The target is a 4'-phosphopantetheinyl transferase domain-containing protein from Eubacteriales, possibly a single domain of it. The binder is a 74-residue minibinder.

Target sequence: MTGIDVADVNRIERLLKYNPTFLDSLFCAEEKEYLALRGNNPETIAEFLSLKEAALKALDAREKSDGYSLVEVRVLPNGRHGLVLKGEFRDKKVSASIFHTENNAVAVAETAEN

Starting binder: MTVEEIKELAEKKAKEIAGPLGYPSFIALQVLDDIVVAAESGASEEELKELVKKKYERRPKNPIIKEFYEEVMQ

Backbone model:
């Protein structure tokens, strides 16, 4: 199962100006701590968001109300992104890759079902 | 409501979201941002109201989008 998501960095910047508490809607404490260490910059937030969204799509969990709490992003020592799956997805395996355009973060996620 | 009033209402609603966790609040924030962007991009009053109606019709159970739609259409 494959999921893809595109997160617009400029939109993230606008959302931060409207209401930075949207980060509480999307990210756990550990993710928010990392984002805060990076100054809550819109590029890093877009990366995390696109990874979570792509993973949820690959898991066929789009629009699941608690889905953001079931997929958490980690930044590994080599700078790559990893995913931690929780709850009902705990035993699933999802790999993801991220790349950028000028104004977007783009994530592709794949399940290794079976 | 004029384009500027609709834009200002969308910005106000976006600022008022109380940070409830989950997908519906984030969706509503994006919808409100879409309205602001459309207004700033030169949408007419009629075009902007039609967009608000379309957003509501796609997600009629979202309480934030519903409230915004109702206030715009008064």
């Amino acid at each position: 199962m494959t999921g893809i998501d595109v997160a617009d960095v400029n939109r993230i910047e606008r959302l931060l100006k409207y209401n930075p508490t949207f980060l509480d809607s999307l990210f756990c404490a550990e993710e928010k701590e990392y984002l805060a260490l990076r100054g809550n910059n819109p590029e890093t937030i877009a990366e995390f968001l696109s990874l979570k969204e792509a993973a949820l799509k690959a898991l066929d969990a789009r629009e699941k109300s608690d889905g953001y709490s079931l997929v958490e992003v980690r930044v590994l020592p080599n700078g790559r992104h990893g995913l931690v799956l929780k709850g009902e997805f705990r035993d699933k395996k999802v790999s993801a890759s991220i790349f950028h355009t000028e104004n977007n973060a783009v994530a592709v996620a794949e399940t290794a079902e079976n | 409501m004029t384009v500027e009033e609709i834009k200002e209402l969308a910005e106000k609603k976006a600022k008022e979201i109380a940070g409830p966790l989950g997908y519906p609040s984030f969706i509503a924030l994006q919808v409100l941002d879409d309205i602001v962007v459309a207004a700033e991009s030169g949408a007419s009053e009629e075009e902007l109201k039609e967009l608000v109606k379309k957003k509501y019709e796609r997600r009629p159970k979202n309480p934030i989008i519903k409230e915004f739609y109702e206030e715009v259409m008064q």

The site is mostly helical, combining nonpolar and aromatic target residues (Leu15, Tyr18, Phe22, Leu26, Leu49, Tyr68) with basic Arg11 and Arg14. Polar Asn19, Thr21, Asp24 and Ser25 and a loop from Arg62 to Ser65 complete it.

All structures and binding outcomes here are predictions, with no measured affinities behind them. Each trial mutates the template, meaning the best design so far.

## Trial 1: Phe26Leu

Phe26, on binder helix 2, rests against target Phe22, Leu26 and Leu49. Phe26Leu is predicted to diminish binding and is dropped. The leucine touches target Leu26 and Tyr68 but misses Phe22 and Leu49, suggesting that this hydrophobic patch needs the ring's reach.

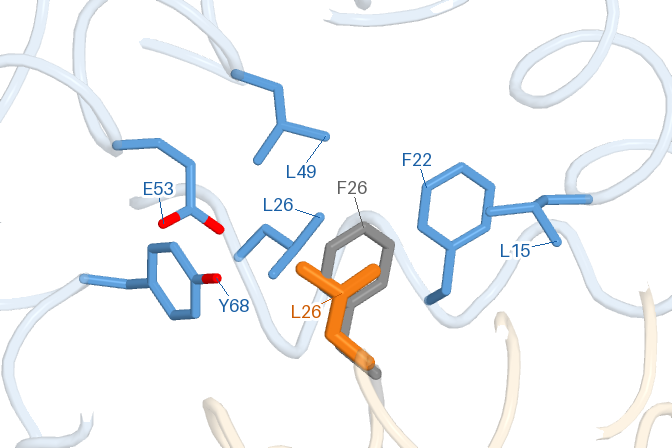
Phe26Leu near target Phe22, Leu26, Leu49 and Tyr68, with the old side chain gray, the new one orange and target residues blue. Dashes in these pictures mark polar contacts in a single prediction; only those that persist from model to model count as bonds in the text.

## Trial 2: Glu16Asn, Gln30Leu, Val36Ile

Glu16 on binder helix 1 grazes target Asn19. On helix 2, Gln30 lies against target Arg11 with a backbone hydrogen bond, and Val36 just reaches target Tyr18. The triple mutant ranks higher and becomes the template. Asn16 and Leu30 keep the earlier contacts and Ile36 settles against Tyr18, though binder Asp33 loses its packing with target Arg14. Better cover of Tyr18 may help, but no mutation is tested alone.

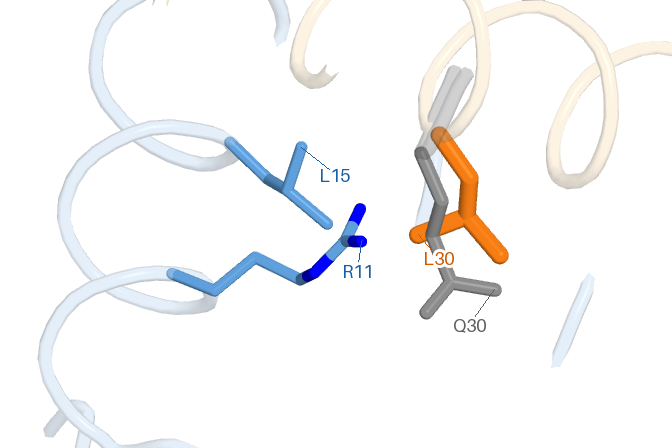
Gln30Leu beside target Arg11 and Leu15.

## Trial 3: Ala14Glu

Ala14, on binder helix 1, sits against target Tyr18 and hydrogen-bonds through its backbone to target Asn19. With glutamate, predicted affinity falls sharply, so alanine stays. The variant cannot be placed reliably on the target; a long, charged side chain probably fits poorly so near the ring.

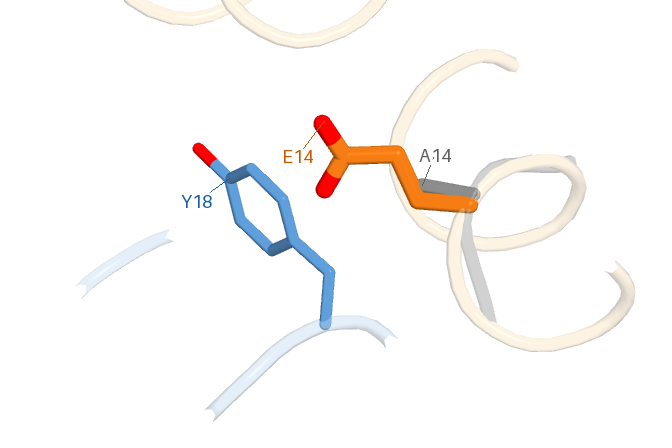
Ala14Glu overlaid on the template's pose, beside target Tyr18.

## Trial 4: Leu32Phe

Leu32, on binder helix 2, has no lasting contact with the target. Leu32Phe ranks about level and is not kept. The ring finds no partner either, which likely explains the indifference.

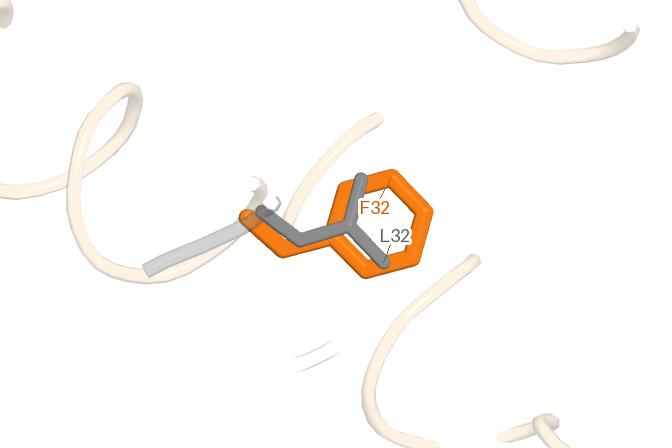
Leu32Phe, with no target residue near enough to draw.

## Trial 5: Tyr23Glu

Tyr23, early in binder helix 2, leans on target Tyr68. Glutamate leaves predicted affinity about the same, and the template stands. Glu23 only brushes target Arg62, Lys64 and Ser65, and binder Lys15 loses its backbone bond to target Asn19. The tyrosine ring appears dispensable.

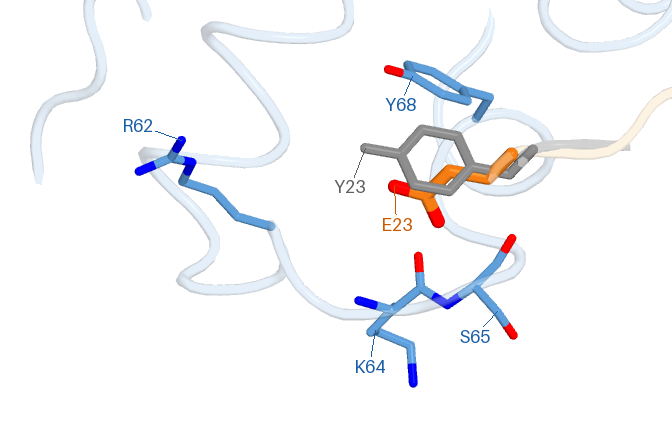
Tyr23Glu among target Arg62, Lys64, Ser65 and Tyr68.

## Trial 6: Lys15Gln

The backbone of Lys15, on binder helix 1, hydrogen-bonds to target Asn19. The modelled interaction hardly changes with glutamine, and lysine remains. Gln15 makes only glancing contact with target Tyr18 and Asn19, so this particular bond seems to count for little.

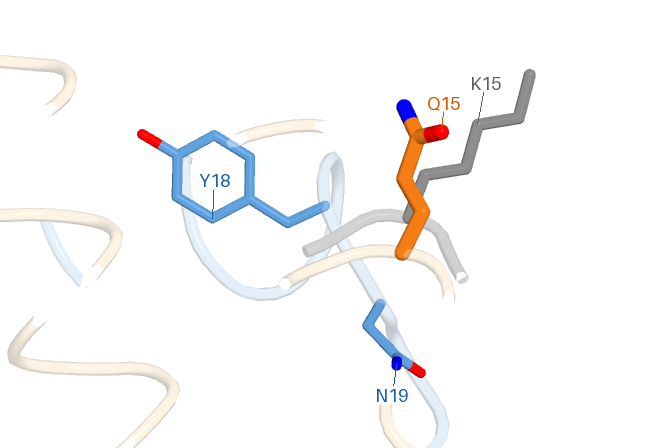
Lys15Gln next to target Tyr18 and Asn19.

## Trial 7: Tyr23Lys

Binder Tyr23, still against target Tyr68, now becomes lysine. This variant is predicted to bind more tightly and takes over as template. Lys23 lies along target Ser65 and Tyr68 and hydrogen-bonds to the backbone of target Arg62, while binder Phe26 gains contact with Tyr68. Lysine's flexible stem and amine tip plausibly combine packing with a bond that neither tyrosine nor glutamate makes.

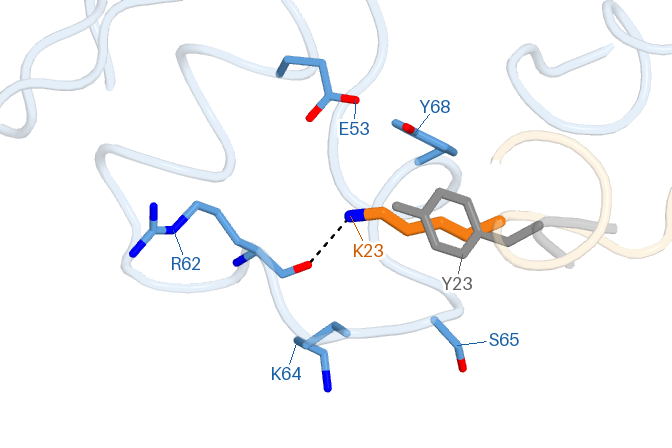
Tyr23Lys with target Glu53, Arg62, Lys64, Ser65 and Tyr68.

## Trial 8: Leu29Val

Leu29, on binder helix 2, nestles among target Leu15, Tyr18 and Phe22. With valine the modelled interaction gets weaker, and leucine is retained. Val29 holds only Leu15, apparently being too short to reach the two rings.

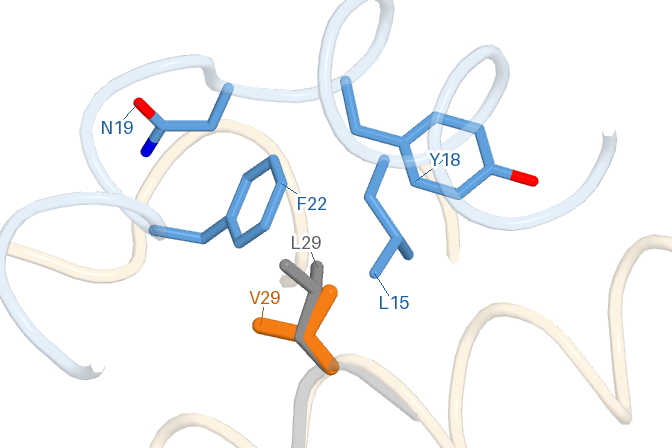
Leu29Val facing target Leu15, Tyr18, Asn19 and Phe22.

## Trial 9: Lys61Asp

Lys61 lies in a binder loop without a regular target partner. Reversing its charge has little effect on predicted affinity, so the template is unchanged. Asp61 is equally unengaged, presumably too distant for its charge to matter.

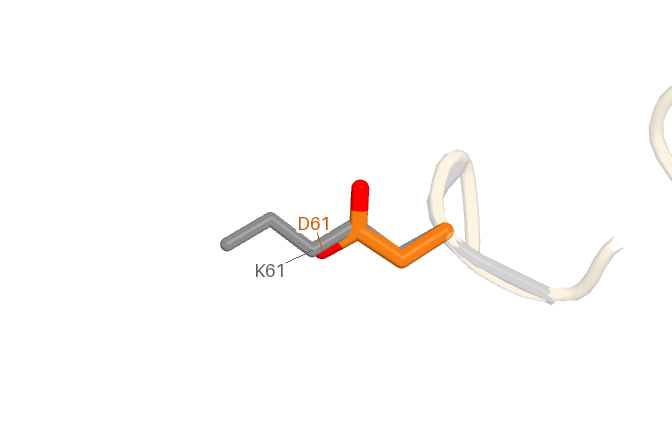
Lys61Asp, with no target residue within drawing range.

## Trial 10: Ile17Leu

Ile17, in the loop between binder helices 1 and 2, makes a backbone hydrogen bond to target Asn19. The leucine variant ranks about the same and is set aside. The bond persists, as is reasonable for a main-chain contact.

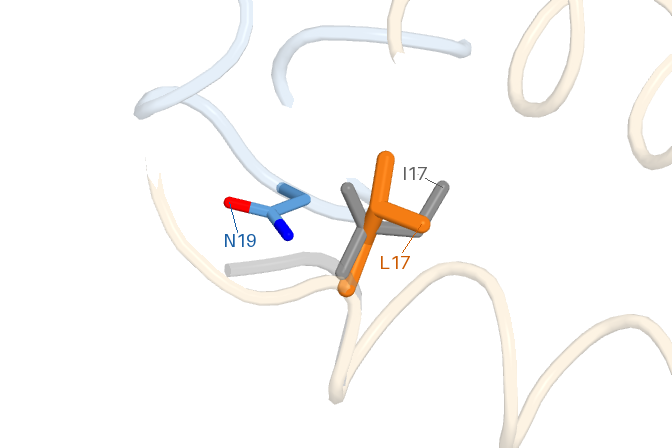
Ile17Leu beside target Asn19.

## Trial 11: Pro20Ser

Pro20, in the same binder loop, presses against target Asp24. Serine is predicted to boost binding and enters the template. Ser20 itself scarcely meets Asp24, but the backbones of binder Ile17 and Gly19 gain hydrogen bonds to target Thr21, and Gly19 pairs with the backbone of target Ser25. Removing proline's rigid ring probably lets the loop settle onto this polar stretch.

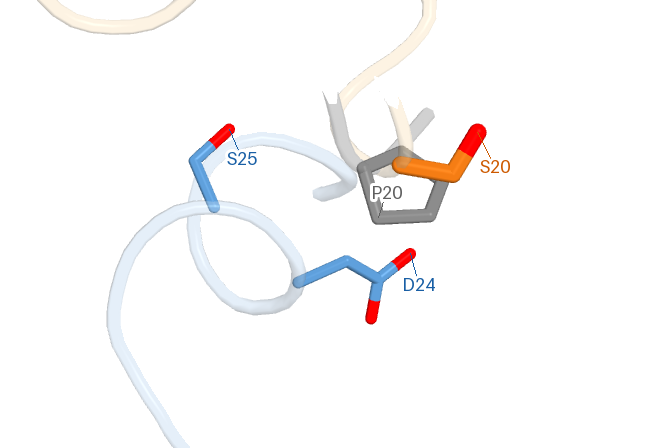
Pro20Ser near target Asp24 and Ser25.

## Trial 12: Ile17Ala

The backbone of binder Ile17 now bonds to both target Asn19 and Thr21. Predicted affinity holds steady with alanine, which is not adopted. Ala17 keeps only the Asn19 bond, and binder Ser25 loses its hydrogen bond to target Ser25. A new bond from binder Lys23 to the backbone of target Lys64 may compensate.

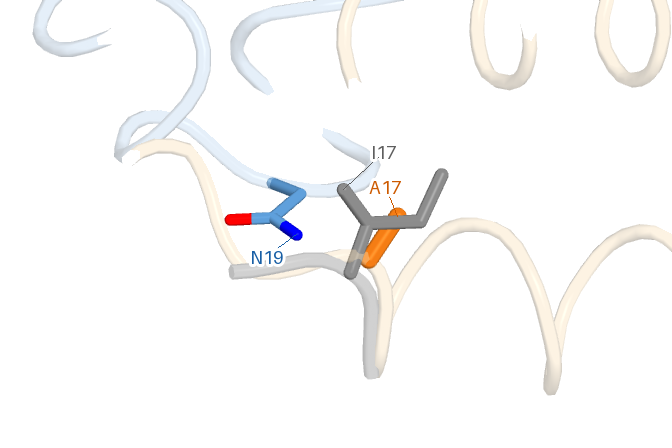
Ile17Ala next to target Asn19.

## Trial 13: Ile17Tyr, Ala18Met, Asp34Tyr

In the binder loop, Ile17 bonds to target Asn19 and Thr21, and Ala18 grazes Thr21. Asp34, on helix 2, forms a salt bridge with target Arg11. The combination ranks far lower and is discarded.

Tyr17 keeps its bonds and adds contacts with target Asn19, Phe22 and Ser25, Met18 remains marginal, and Tyr34 lets go of Arg11. Binder Ser20 and Leu21 gain contacts, while Ala14 and Gly19 lose backbone bonds to target Asn19 and Ser25, respectively. The broken salt bridge or the rearranged loop could outweigh the additions.

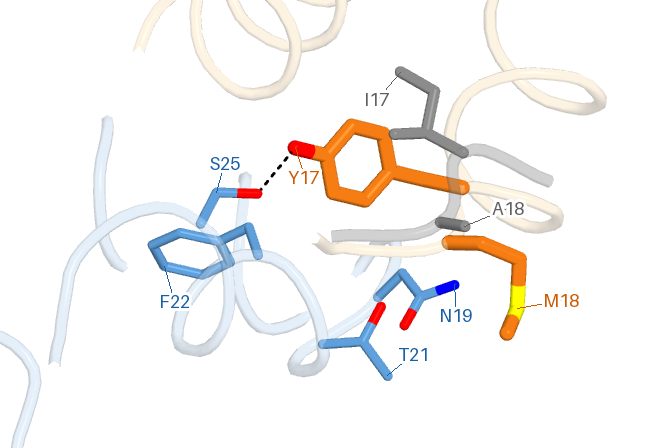
Ile17Tyr and Ala18Met with target Asn19, Thr21, Phe22 and Ser25.

## Trial 14: Leu29Ile, Asp34Glu, Val37Ala

Along binder helix 2, Leu29 touches target Leu15, Tyr18 and Phe22, Asp34 pairs with target Arg11, and Val37 meets target Arg14. The mutant is predicted to bind much more weakly, so the template stays. Ile29 misses Tyr18, Glu34 loses the salt bridge despite its charge, and Ala37 falls short of Arg14. Binder Gly19 and Ser25 also shed hydrogen bonds. These losses probably add up, though their shares are unknown.

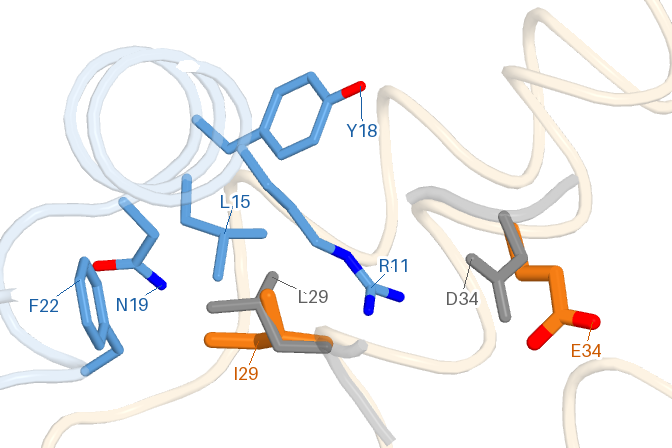
Leu29Ile and Asp34Glu near target Arg11, Leu15, Tyr18 and Phe22.

## Trial 15: Gly22Ser, Leu29Val, Leu30Lys

Binder loop residue Gly22 bonds through its backbone to target Ser25, Leu29 spans target Leu15, Tyr18 and Phe22, and Leu30 flanks target Arg11. Predicted affinity falls steeply, and none of the mutations is kept.

Ser22 gives up that bond, Val29 retains only Leu15, and Lys30 stays against Arg11, adding a backbone bond but also a like charge. Binder Lys23 gains a salt bridge to target Glu53, yet backbone bonds to target Asn19 and Thr21 are lost elsewhere. Leu29Val alone ranks lower in trial 8, so it likely explains part of the drop.

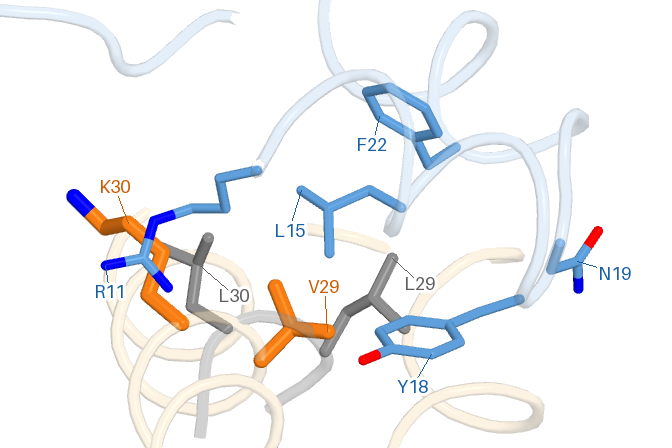
Leu29Val and Leu30Lys near target Arg11, Leu15, Tyr18 and Phe22.

## Trial 16: Ala14Leu

Binder Ala14, against target Tyr18 and bonded to Asn19, takes a larger nonpolar side chain. The modelled interaction gets much weaker, and alanine is retained. Leu14 keeps both contacts and adds target Leu15, but binder Gly19 and Gly22 lose their bonds to target Ser25 as Ser20 and Leu21 engage instead. Since glutamate also ranks far lower, size is the likely problem, here apparently displacing the loop.

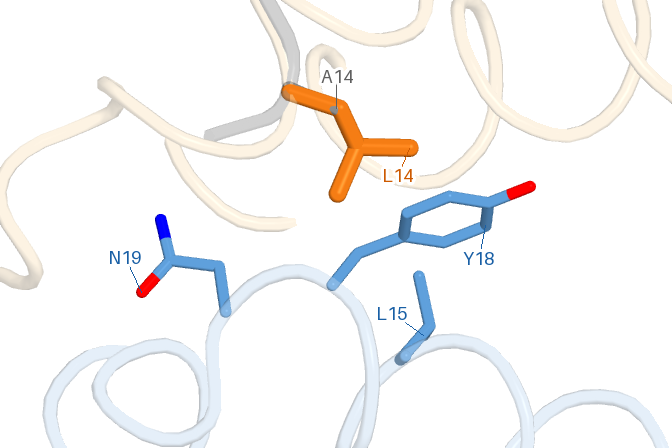
Ala14Leu beside target Leu15, Tyr18 and Asn19.

## Trial 17: Gly19Lys

The backbone of Gly19, in the binder loop, hydrogen-bonds to target Thr21 and Ser25. Lysine is predicted to diminish binding and is left out. Lys19 merely rests on Thr21, while binder Ile17 and Ser25 lose bonds to target Thr21 and Ser25, respectively. Glycine may permit a close approach that a side chain obstructs.

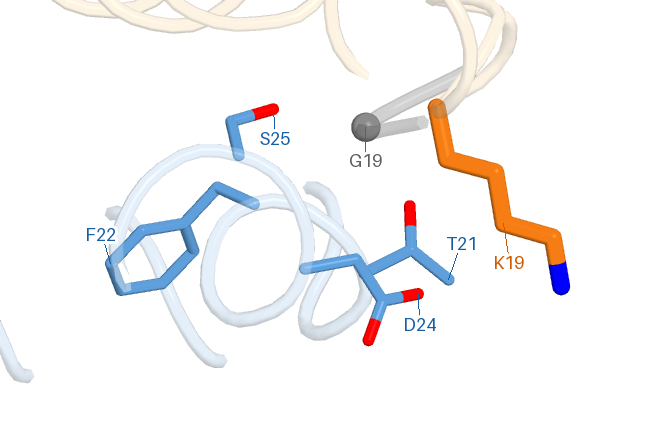
Gly19Lys with target Thr21, Phe22, Asp24 and Ser25.

## Trial 18: Lys15Arg, Ser25Pro, Arg59Asn

Binder Lys15 has a backbone bond to target Asn19, binder Ser25 on helix 2 bonds to target Ser25, and loop residue Arg59 now has no stable target contact. This variant ranks far lower and is rejected. No dependable pose emerges, so contacts cannot explain the result. Proline may disturb helix 2, but its effect is not isolated.

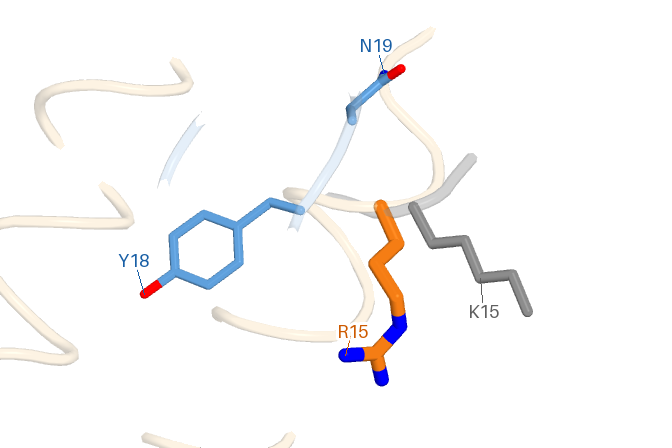
Lys15Arg near target Tyr18 and Asn19.

## What the predictions favor

The best design is the template from trial 11, which ranks far above the start and carries Glu16Asn, Pro20Ser, Tyr23Lys, Gln30Leu and Val36Ile.

Final binder: MTVEEIKELAEKKAKNIAGSLGKPSFIALLVLDDIIVAAESGASEEELKELVKKKYERRPKNPIIKEFYEEVMQ

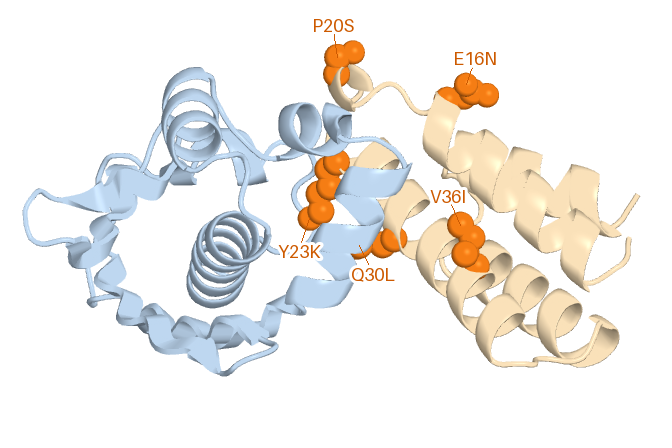
The final complex, with the target pale blue, the binder pale orange and side chains that differ from the start as orange spheres.

The predictions favor a hydrophobic center on binder helix 2, with Phe26 against target Phe22, Leu26 and Leu49, and Leu29 across target Leu15, Tyr18 and Phe22. Shrinking either lowers predicted affinity. Nearby, binder Asp33 forms salt bridges with target Arg11 and Arg14, and Asp34 with Arg11, while nonpolar Leu30, Ile36 and Val37 cover target Arg11, Tyr18 and Arg14, respectively. These five look worth preserving, although none is tested alone.

Binder position 14 does best with small alanine, and position 23 with a lysine that reaches the target backbone at Arg62. Between them, Gly19 and Ser20 appear to let the loop's backbone bond to target Thr21 and Ser25. Binder positions 15, 17, 32 and 61 tolerate the single mutations tried. The predictions argue against bulk at 14 or 19 and proline at 20, and against assuming that an added contact helps when it disturbs the loop's hydrogen bonds.